Client: The target is a prophage protein from Leeuwenhoekiella, possibly just one domain: MNLQSPTRNPLKRLRCKLFGHNYNLLRQYQTNKKEYECSCCKQQFTEDEHGYLAPLTPKLRRINEVMEKFYLFKHARRQSA

The starting antibody Fv is: VH: QVQLQESGPGLVKPSETLSLTCTVSGFSISNYAIHWVRQAPGKGLEWLGVIKSEGDTAYNTPFTSRLTISVDTSKNQFSLKLSSVTAADTAVYYCARNEKGALEHWGQGTLVTVSS VL: EIVLTQSPDFQSVTPKEKVTITCRASQSVGNYLHWYQQKPDQSPKLLIKHATTLQSGIPSRFSGSGSGTDFTLTINSLEAEDAATYYCQQNPGLTSTFGQGTKLEIK

The predicted pose of the binder on its target:
Amino acid sequence: MNLQSPTRNPLKRLRCKLFGHNYNLLRQYQTNKKEYECSCCKQQFTEDEHGYLAPLTPKLRRINEVMEKFYLFKHARRQSA
Amino acid sequence: QVQLQESGPGLVKPSETLSLTCTVSGFSISNYAIHWVRQAPGKGLEWLGVIKSEGDTAYNTPFTSRLTISVDTSKNQFSLKLSSVTAADTAVYYCARNEKGALEHWGQGTLVTVSS
Amino acid sequence: EIVLTQSPDFQSVTPKEKVTITCRASQSVGNYLHWYQQKPDQSPKLLIKHATTLQSGIPSRFSGSGSGTDFTLTINSLEAEDAATYYCQQNPGLTSTFGQGTKLEIK
Repeated sequence: MNLQSPTRNPLKRLRCKLFGHNYNLLRQYQTNKKEYECSCCKQQFTEDEHGYLAPLTPKLRRINEVMEKFYLFKHARRQSA
Repeated sequence: QVQLQESGPGLVKPSETLSLTCTVSGFSISNYAIHWVRQAPGKGLEWLGVIKSEGDTAYNTPFTSRLTISVDTSKNQFSLKLSSVTAADTAVYYCARNEKGALEHWGQGTLVTVSS
Repeated sequence: EIVLTQSPDFQSVTPKEKVTITCRASQSVGNYLHWYQQKPDQSPKLLIKHATTLQSGIPSRFSGSGSGTDFTLTINSLEAEDAATYYCQQNPGLTSTFGQGTKLEIK
């Protein structure tokens, strides 16, 4: 089911609305920021400023990636050998 | 020093509207969300809904037609209104502050009895 | 909505023994599962947040484990003061639910 081509499926959207999303961890950054994907409807999520999962937009994903790069740059100096 | 205090009438007649206030202190409302949770005598915790400081709300499904949660940031107050109450709405009502996904601070609760 | 089912509903336990309480979610909630303790006539108190993180001020005999759908609260050496009702709560998004509760008594 997850391997099929993307399609609009109102039954999957209705199922998520009725039973809740099934959150599977997609990525965890070194900043501990997390991204999830619902295994049913394939919507992706990231943590907002309050700690709730909210829809992952391209802008938010870019923010998460940039913040990790900055984190890694800031900490790289302590590990040069 | 984070404090939440529920207040309200204590007794409400059937078919009327239950109205509660959660007064908060020791923190800035703008960074937090407030949840409302109730507990009928001898029963478990029942989540009612949440409001973010921005005004966004979500309600437990059985209550969507009867429940309104609001915020007045100028008074550091959150409000709950539950319309058309019955004896089944008799419970201790709590407000609780969400901190990064968990309810770290709870008020002491206020008992509301629905009776004629 | 996501249903949380706790097990057992009730347990009578000898002091100093290990206690295990489980919580099963009907859908995966990631690690957005929290545990609360409630004593009679008191407000709930947060014990464990995000499945495994011990809340400040909570004794180290409490621990949490699990992710996704299956979660466990463990009390490694039960004290008399741990007699209480325990609840799990899921909160990945704005909406939330609680488990039905597990009452612990001391033998």

How does it sit?

Consultant: All structures and outcomes here are computed predictions, not measurements. Numbering is sequential along each chain, and residues without a VH or VL label are the target's.

VH grips the stretch from Asp48 to Tyr52, whose ring is surrounded by VH Ala33, VH His35, VH Asn98 and VL Leu94. VL also holds Asn22, Tyr23 and a patch formed by Tyr36, Glu47 and Leu53.

Client: How would VH Y32S/G101T change the interaction?

Consultant: It is predicted to strengthen it, making this the running best. VH Thr101 trades glycine's backbone hydrogen bond with His50 for packing against Gly51 and Tyr52, which may outweigh contacts lost elsewhere. VH position 32 only grazes His50 before and after.

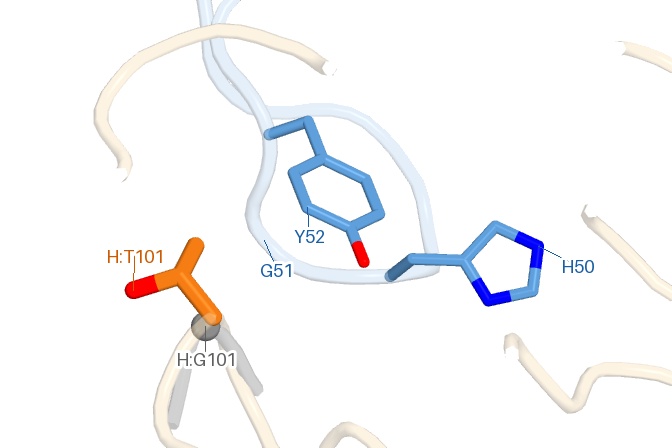
VH G101T, with the old residue gray, the new one orange, and target His50, Gly51 and Tyr52 blue. In every panel, a dashed line is a polar contact in that particular model; the text counts only contacts that most of the models share.

Client: Is binding diminished in VH K52L/VL G30M?

Consultant: Yes, predicted binding drops sharply. Leucine cannot keep VH Lys52's salt bridge to Asp48, and methionine adds bulk where VL Gly30 skims Tyr23 and Tyr36. No reliable pose emerges to show which matters.

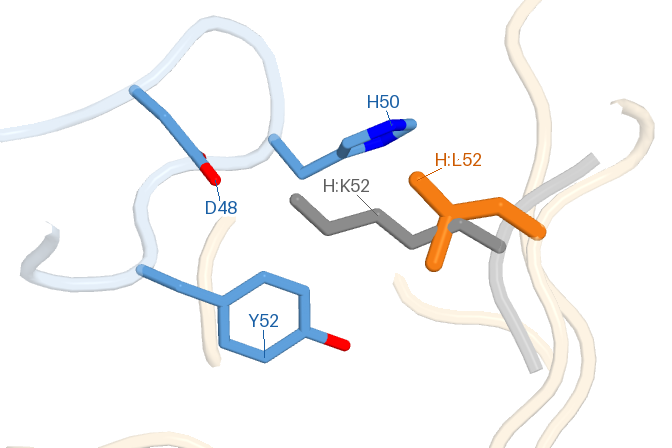
VH K52L overlaid on the earlier pose, with Asp48, His50 and Tyr52.

Client: If VH T101L/VL Y32L were the only difference from the running best, would binding remain the same?

Consultant: No, a large decrease is expected, with no trustworthy pose. VL Tyr32 lies against Tyr36, Glu47 and Leu53 and hydrogen-bonds to Glu47, which leucine's side chain cannot do. VH Leu101 may also crowd Gly51 and Tyr52.

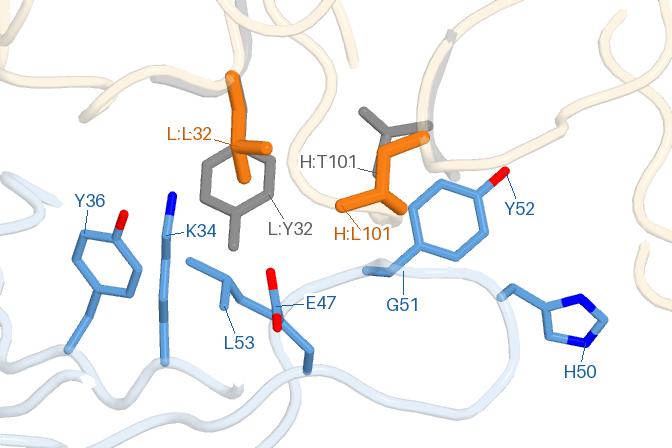
VH T101L/VL Y32L on the earlier pose, with Tyr36, Glu47, Gly51, Tyr52 and Leu53.

Client: What would VH E54L/N98Y do to the interaction?

Consultant: It would weaken it greatly, by prediction. VH Leu54 removes a negative charge near Glu49 but loses a hydrogen bond to His50. VH Tyr98 still bonds to the His50 backbone and rests against Tyr52, but asparagine's hydrogen bond to Tyr52 disappears, as does VH Thr101's packing.

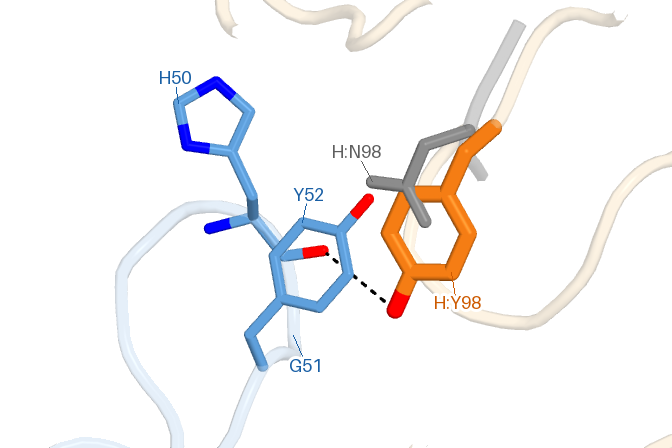
VH N98Y with His50, Gly51 and Tyr52.

Client: Does VH K52G/VL N31E diminish binding?

Consultant: Yes, modelled binding is diminished, and the antibody sits differently. The Asp48 salt bridge is gone, and VH Gly52 merely brushes Leu18. VL position 31, formerly near Lys34 and Tyr36, now hydrogen-bonds to Asn22 and Ser39, apparently without making up the loss.

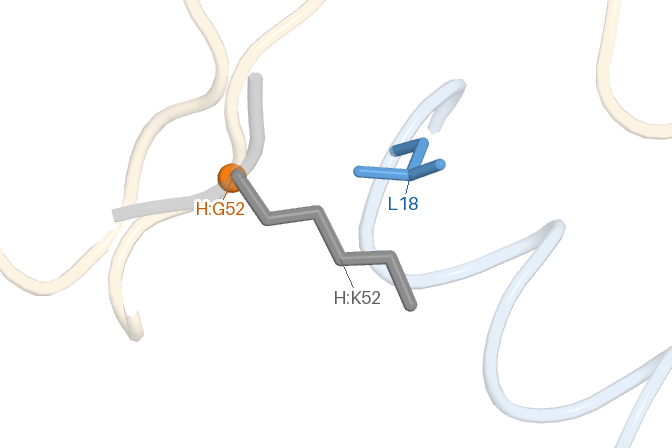
VH K52G with Leu18, the old binder overlaid on the new pose.

Client: Would binding stay the same with VH T101D/VL P92L?

Consultant: No, it is predicted to fall steeply, leaving the pose uncertain. Aspartate may bury a charge against Gly51 and Tyr52. VL Pro92 touches Tyr23 and shares a backbone hydrogen bond with Leu53, an arrangement its rigid ring may support.

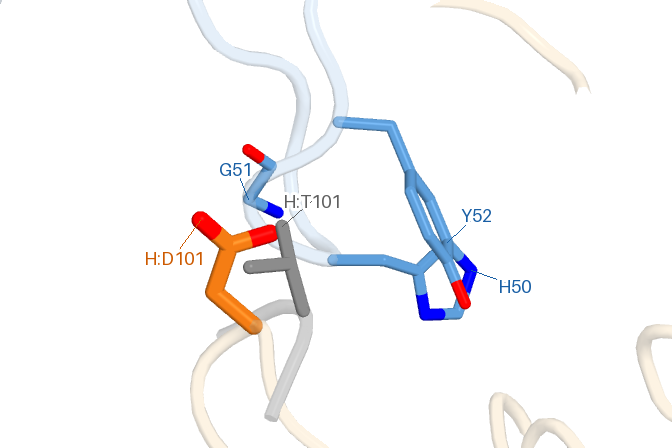
VH T101D on the earlier pose, with His50, Gly51 and Tyr52.

Client: How would VL S28F/N91W affect the interaction?

Consultant: It is expected to weaken it severely, and no dependable pose results. VL Ser28 hydrogen-bonds with Asn22 and Tyr23, partly through a hydroxyl that phenylalanine lacks. Tryptophan may not fit where VL Asn91 meets Tyr52.

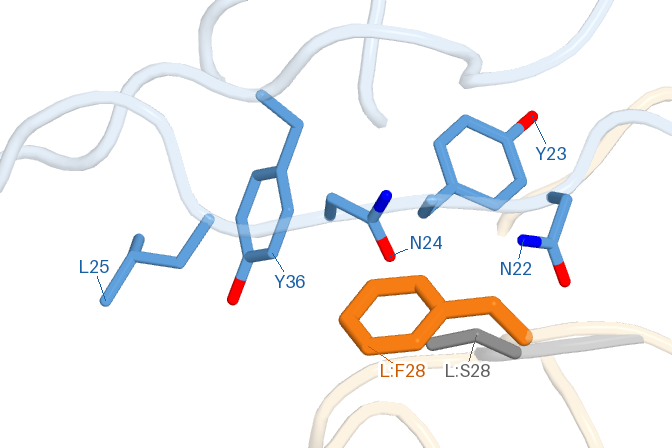
VL S28F on the earlier pose, with Asn22, Tyr23 and Asn24.

Client: Is binding reduced in VH T101G/VL L94P?

Consultant: Yes, computed binding is much reduced. VH Gly101 regains its backbone bond with His50 but gives up threonine's packing, while VL Pro94 loses leucine's contact with Tyr52. Uncovering that ring plausibly costs more than is recovered by VH Lys52 meeting it again and VL Pro92 meeting Leu53.

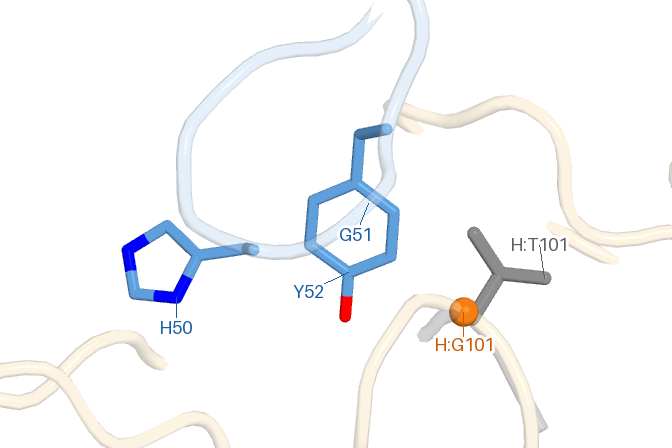
VH T101G with His50, Gly51 and Tyr52.

Client: With only VH N98V/K100D changed, would binding hold steady?

Consultant: No, a large drop is predicted, without a credible pose. Valine cannot reproduce VH Asn98's hydrogen bonds to Tyr52 and the His50 backbone, and VH Asp100 may repel nearby Glu49.

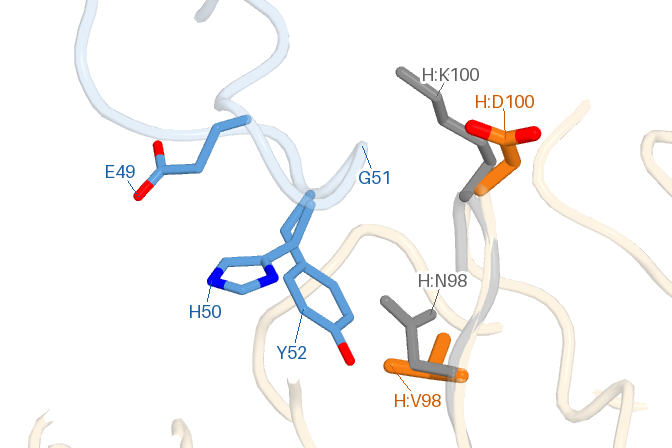
VH N98V/K100D on the earlier pose, with Glu49 through Tyr52.

Client: How would VH S32Y/VL N31T change the interaction?

Consultant: It likely wouldn't change predicted binding, so the running best stays. VL Thr31 turns a faint contact with Lys34 into a hydrogen bond, and VH Tyr32 grazes His50 as serine does. This hints that VH Thr101 drives the earlier gain, although the present substitutions could offset each other.

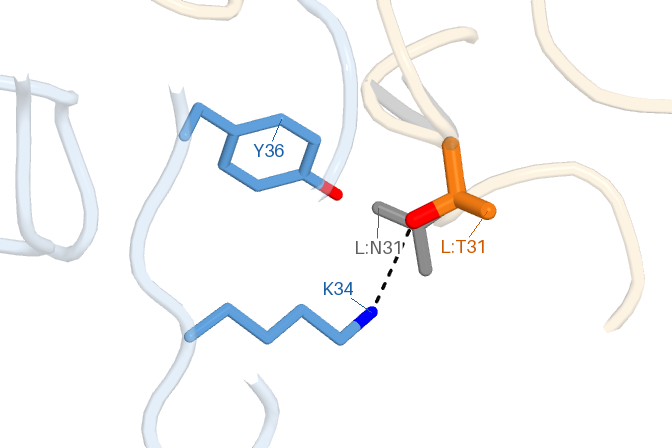
VL N31T with Lys34 and Tyr36.

Client: Is binding diminished in VH K52R/VL G93K?

Consultant: Yes, heavily in the prediction, which settles on no clear pose. Arginine keeps the charge that pairs with Asp48, but its broader tip may fit poorly. Alternatively, lysine may find no room where VL Gly93 lies near Tyr23, Tyr52 and Leu53.

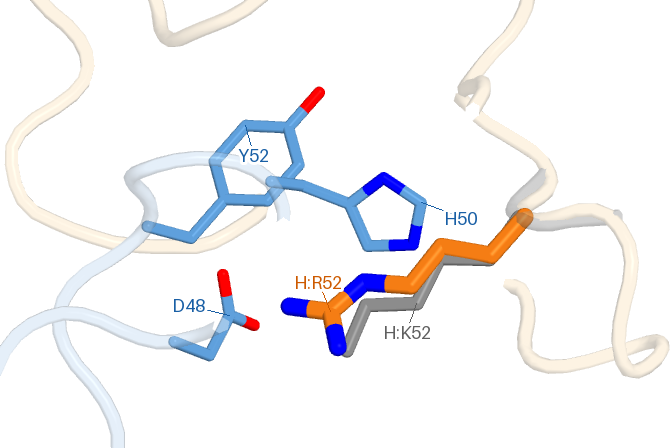
VH K52R on the earlier pose, with Asp48, His50 and Tyr52.

Client: Would VH K52N/VL Y32S leave binding the same?

Consultant: No, modelled binding decreases greatly, in a different pose. The Asp48 salt bridge and VL Tyr32's hold on Tyr36, Glu47 and Leu53 both vanish, probably removing two anchors. VH Asn52 instead rests against Leu18, and VL Ser32 just reaches Arg15.

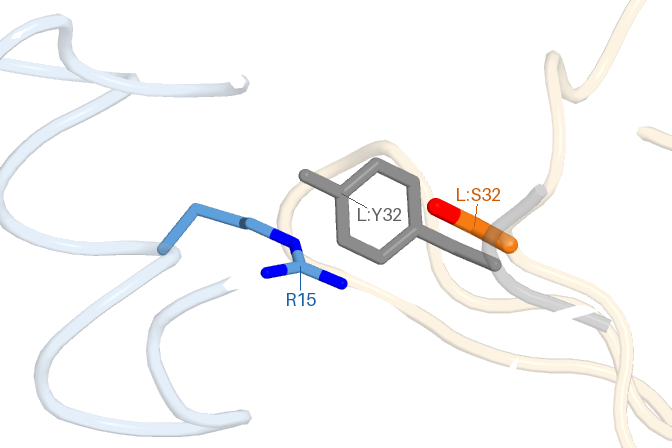
VL Y32S with Arg15, the old binder overlaid on the new pose.

Client: What effect would VH E54Y/VL V29W have?

Consultant: It would substantially weaken the predicted interaction, and the placement becomes unreliable. Replacing VH Glu54 may cost its hydrogen bond to His50. VL Val29 hardly contacts Tyr23, so tryptophan might instead distort its own loop.

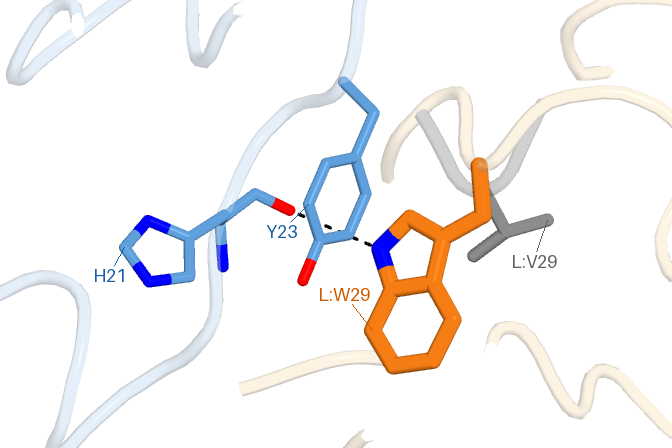
VL V29W with His21 and Tyr23.

Client: Does VH K100L/VL G30Y reduce binding?

Consultant: Yes, expected binding is far lower, with no convincing pose. Both original residues touch the target only lightly, so contacts explain little. A positive charge near Glu49, or glycine's compactness near Tyr23 and Tyr36, may matter.

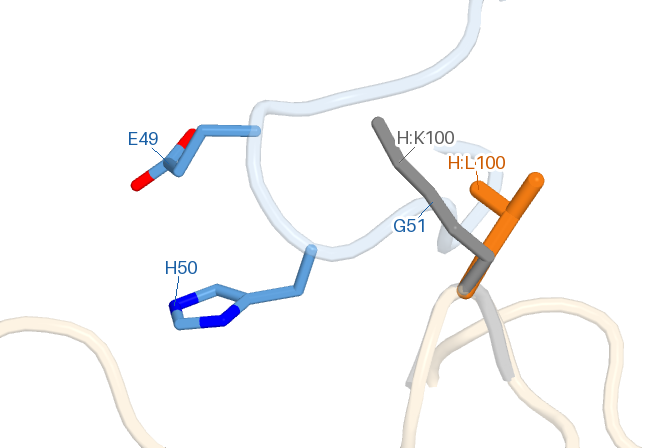
VH K100L on the earlier pose, with Glu49, His50 and Gly51.

Client: If VH T101L/VL S28W were the only difference, would binding remain the same?

Consultant: No, it is computed to decrease sharply, and the pose is unresolved. Leucine again may suit Gly51 and Tyr52 less well than the smaller threonine, while VL Trp28 puts a rigid ring where serine bonds to the Tyr23 backbone.

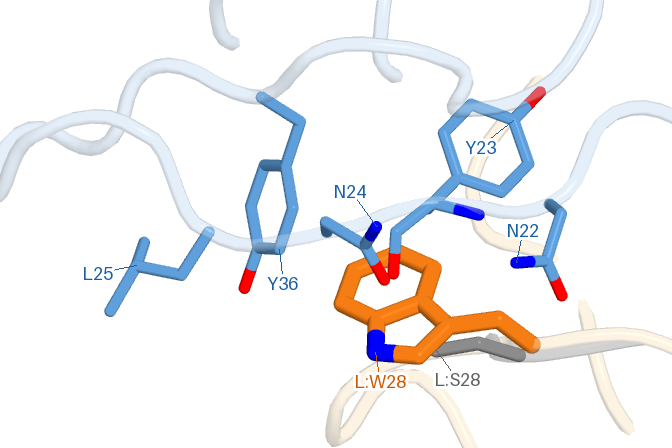
VL S28W on the earlier pose, with Asn22, Tyr23 and Asn24.

Client: How would VH N98W/VL S28R change the interaction?

Consultant: It is predicted to strengthen it, giving a new running best. VH Trp98 keeps the bond to the His50 backbone and the packing against Tyr52, though not the hydrogen bond to Tyr52. VL Arg28 loses serine's side-chain bond and packing with Tyr23, but preserves the main-chain bonds to Asn22 and Tyr23 and adds a hydrogen bond to Asn24.

Nearby, VH Thr101 loses its packing, while VH Lys52 regains Tyr52 and VH Lys100 bonds to the Glu49 backbone. Tryptophan's broad ring and arginine's polar reach may both help, but neither substitution is tested alone.

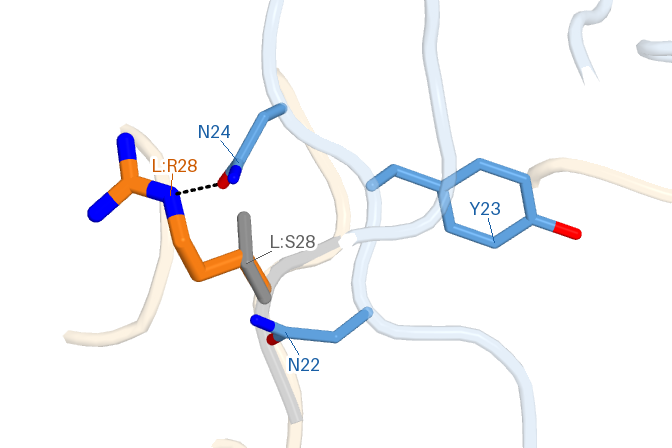
VL S28R with Asn22, Tyr23 and Asn24.

Client: Which design is best overall?

Consultant: The one carrying VH Y32S/N98W/G101T and VL S28R, which has a confidently modelled interface and far better predicted binding than the start: VH: QVQLQESGPGLVKPSETLSLTCTVSGFSISNSAIHWVRQAPGKGLEWLGVIKSEGDTAYNTPFTSRLTISVDTSKNQFSLKLSSVTAADTAVYYCARWEKTALEHWGQGTLVTVSS VL: EIVLTQSPDFQSVTPKEKVTITCRASQRVGNYLHWYQQKPDQSPKLLIKHATTLQSGIPSRFSGSGSGTDFTLTINSLEAEDAATYYCQQNPGLTSTFGQGTKLEIK

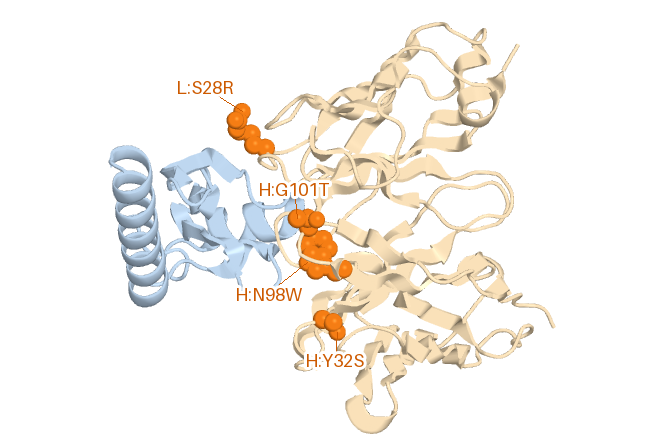
The final complex, with the target pale blue, the binder pale orange and side chains that differ from the start as orange spheres.

Client: What does this target want from a binder?

Consultant: The predictions favor enclosing Tyr52 with VH Ala33, VH His35, VH Trp98 and a hydrophobic VL Leu94, while hydrogen-bonding to His50 through VH Glu54 and VH Trp98. They favor lysines at VH 52 and VH 100 beside acidic Asp48 and Glu49. On VL, they favor an aromatic hydrogen-bond donor at 32, proline at 92, and a polar side chain at 28, arginine in the best design.

They disfavor replacing VH Lys52, even with arginine, leucine or aspartate instead of threonine at VH 101, aromatics at VL 28, and added bulk at VL 29, 30, 91 or 93. Because the substitutions come in pairs, each single-position preference remains an inference.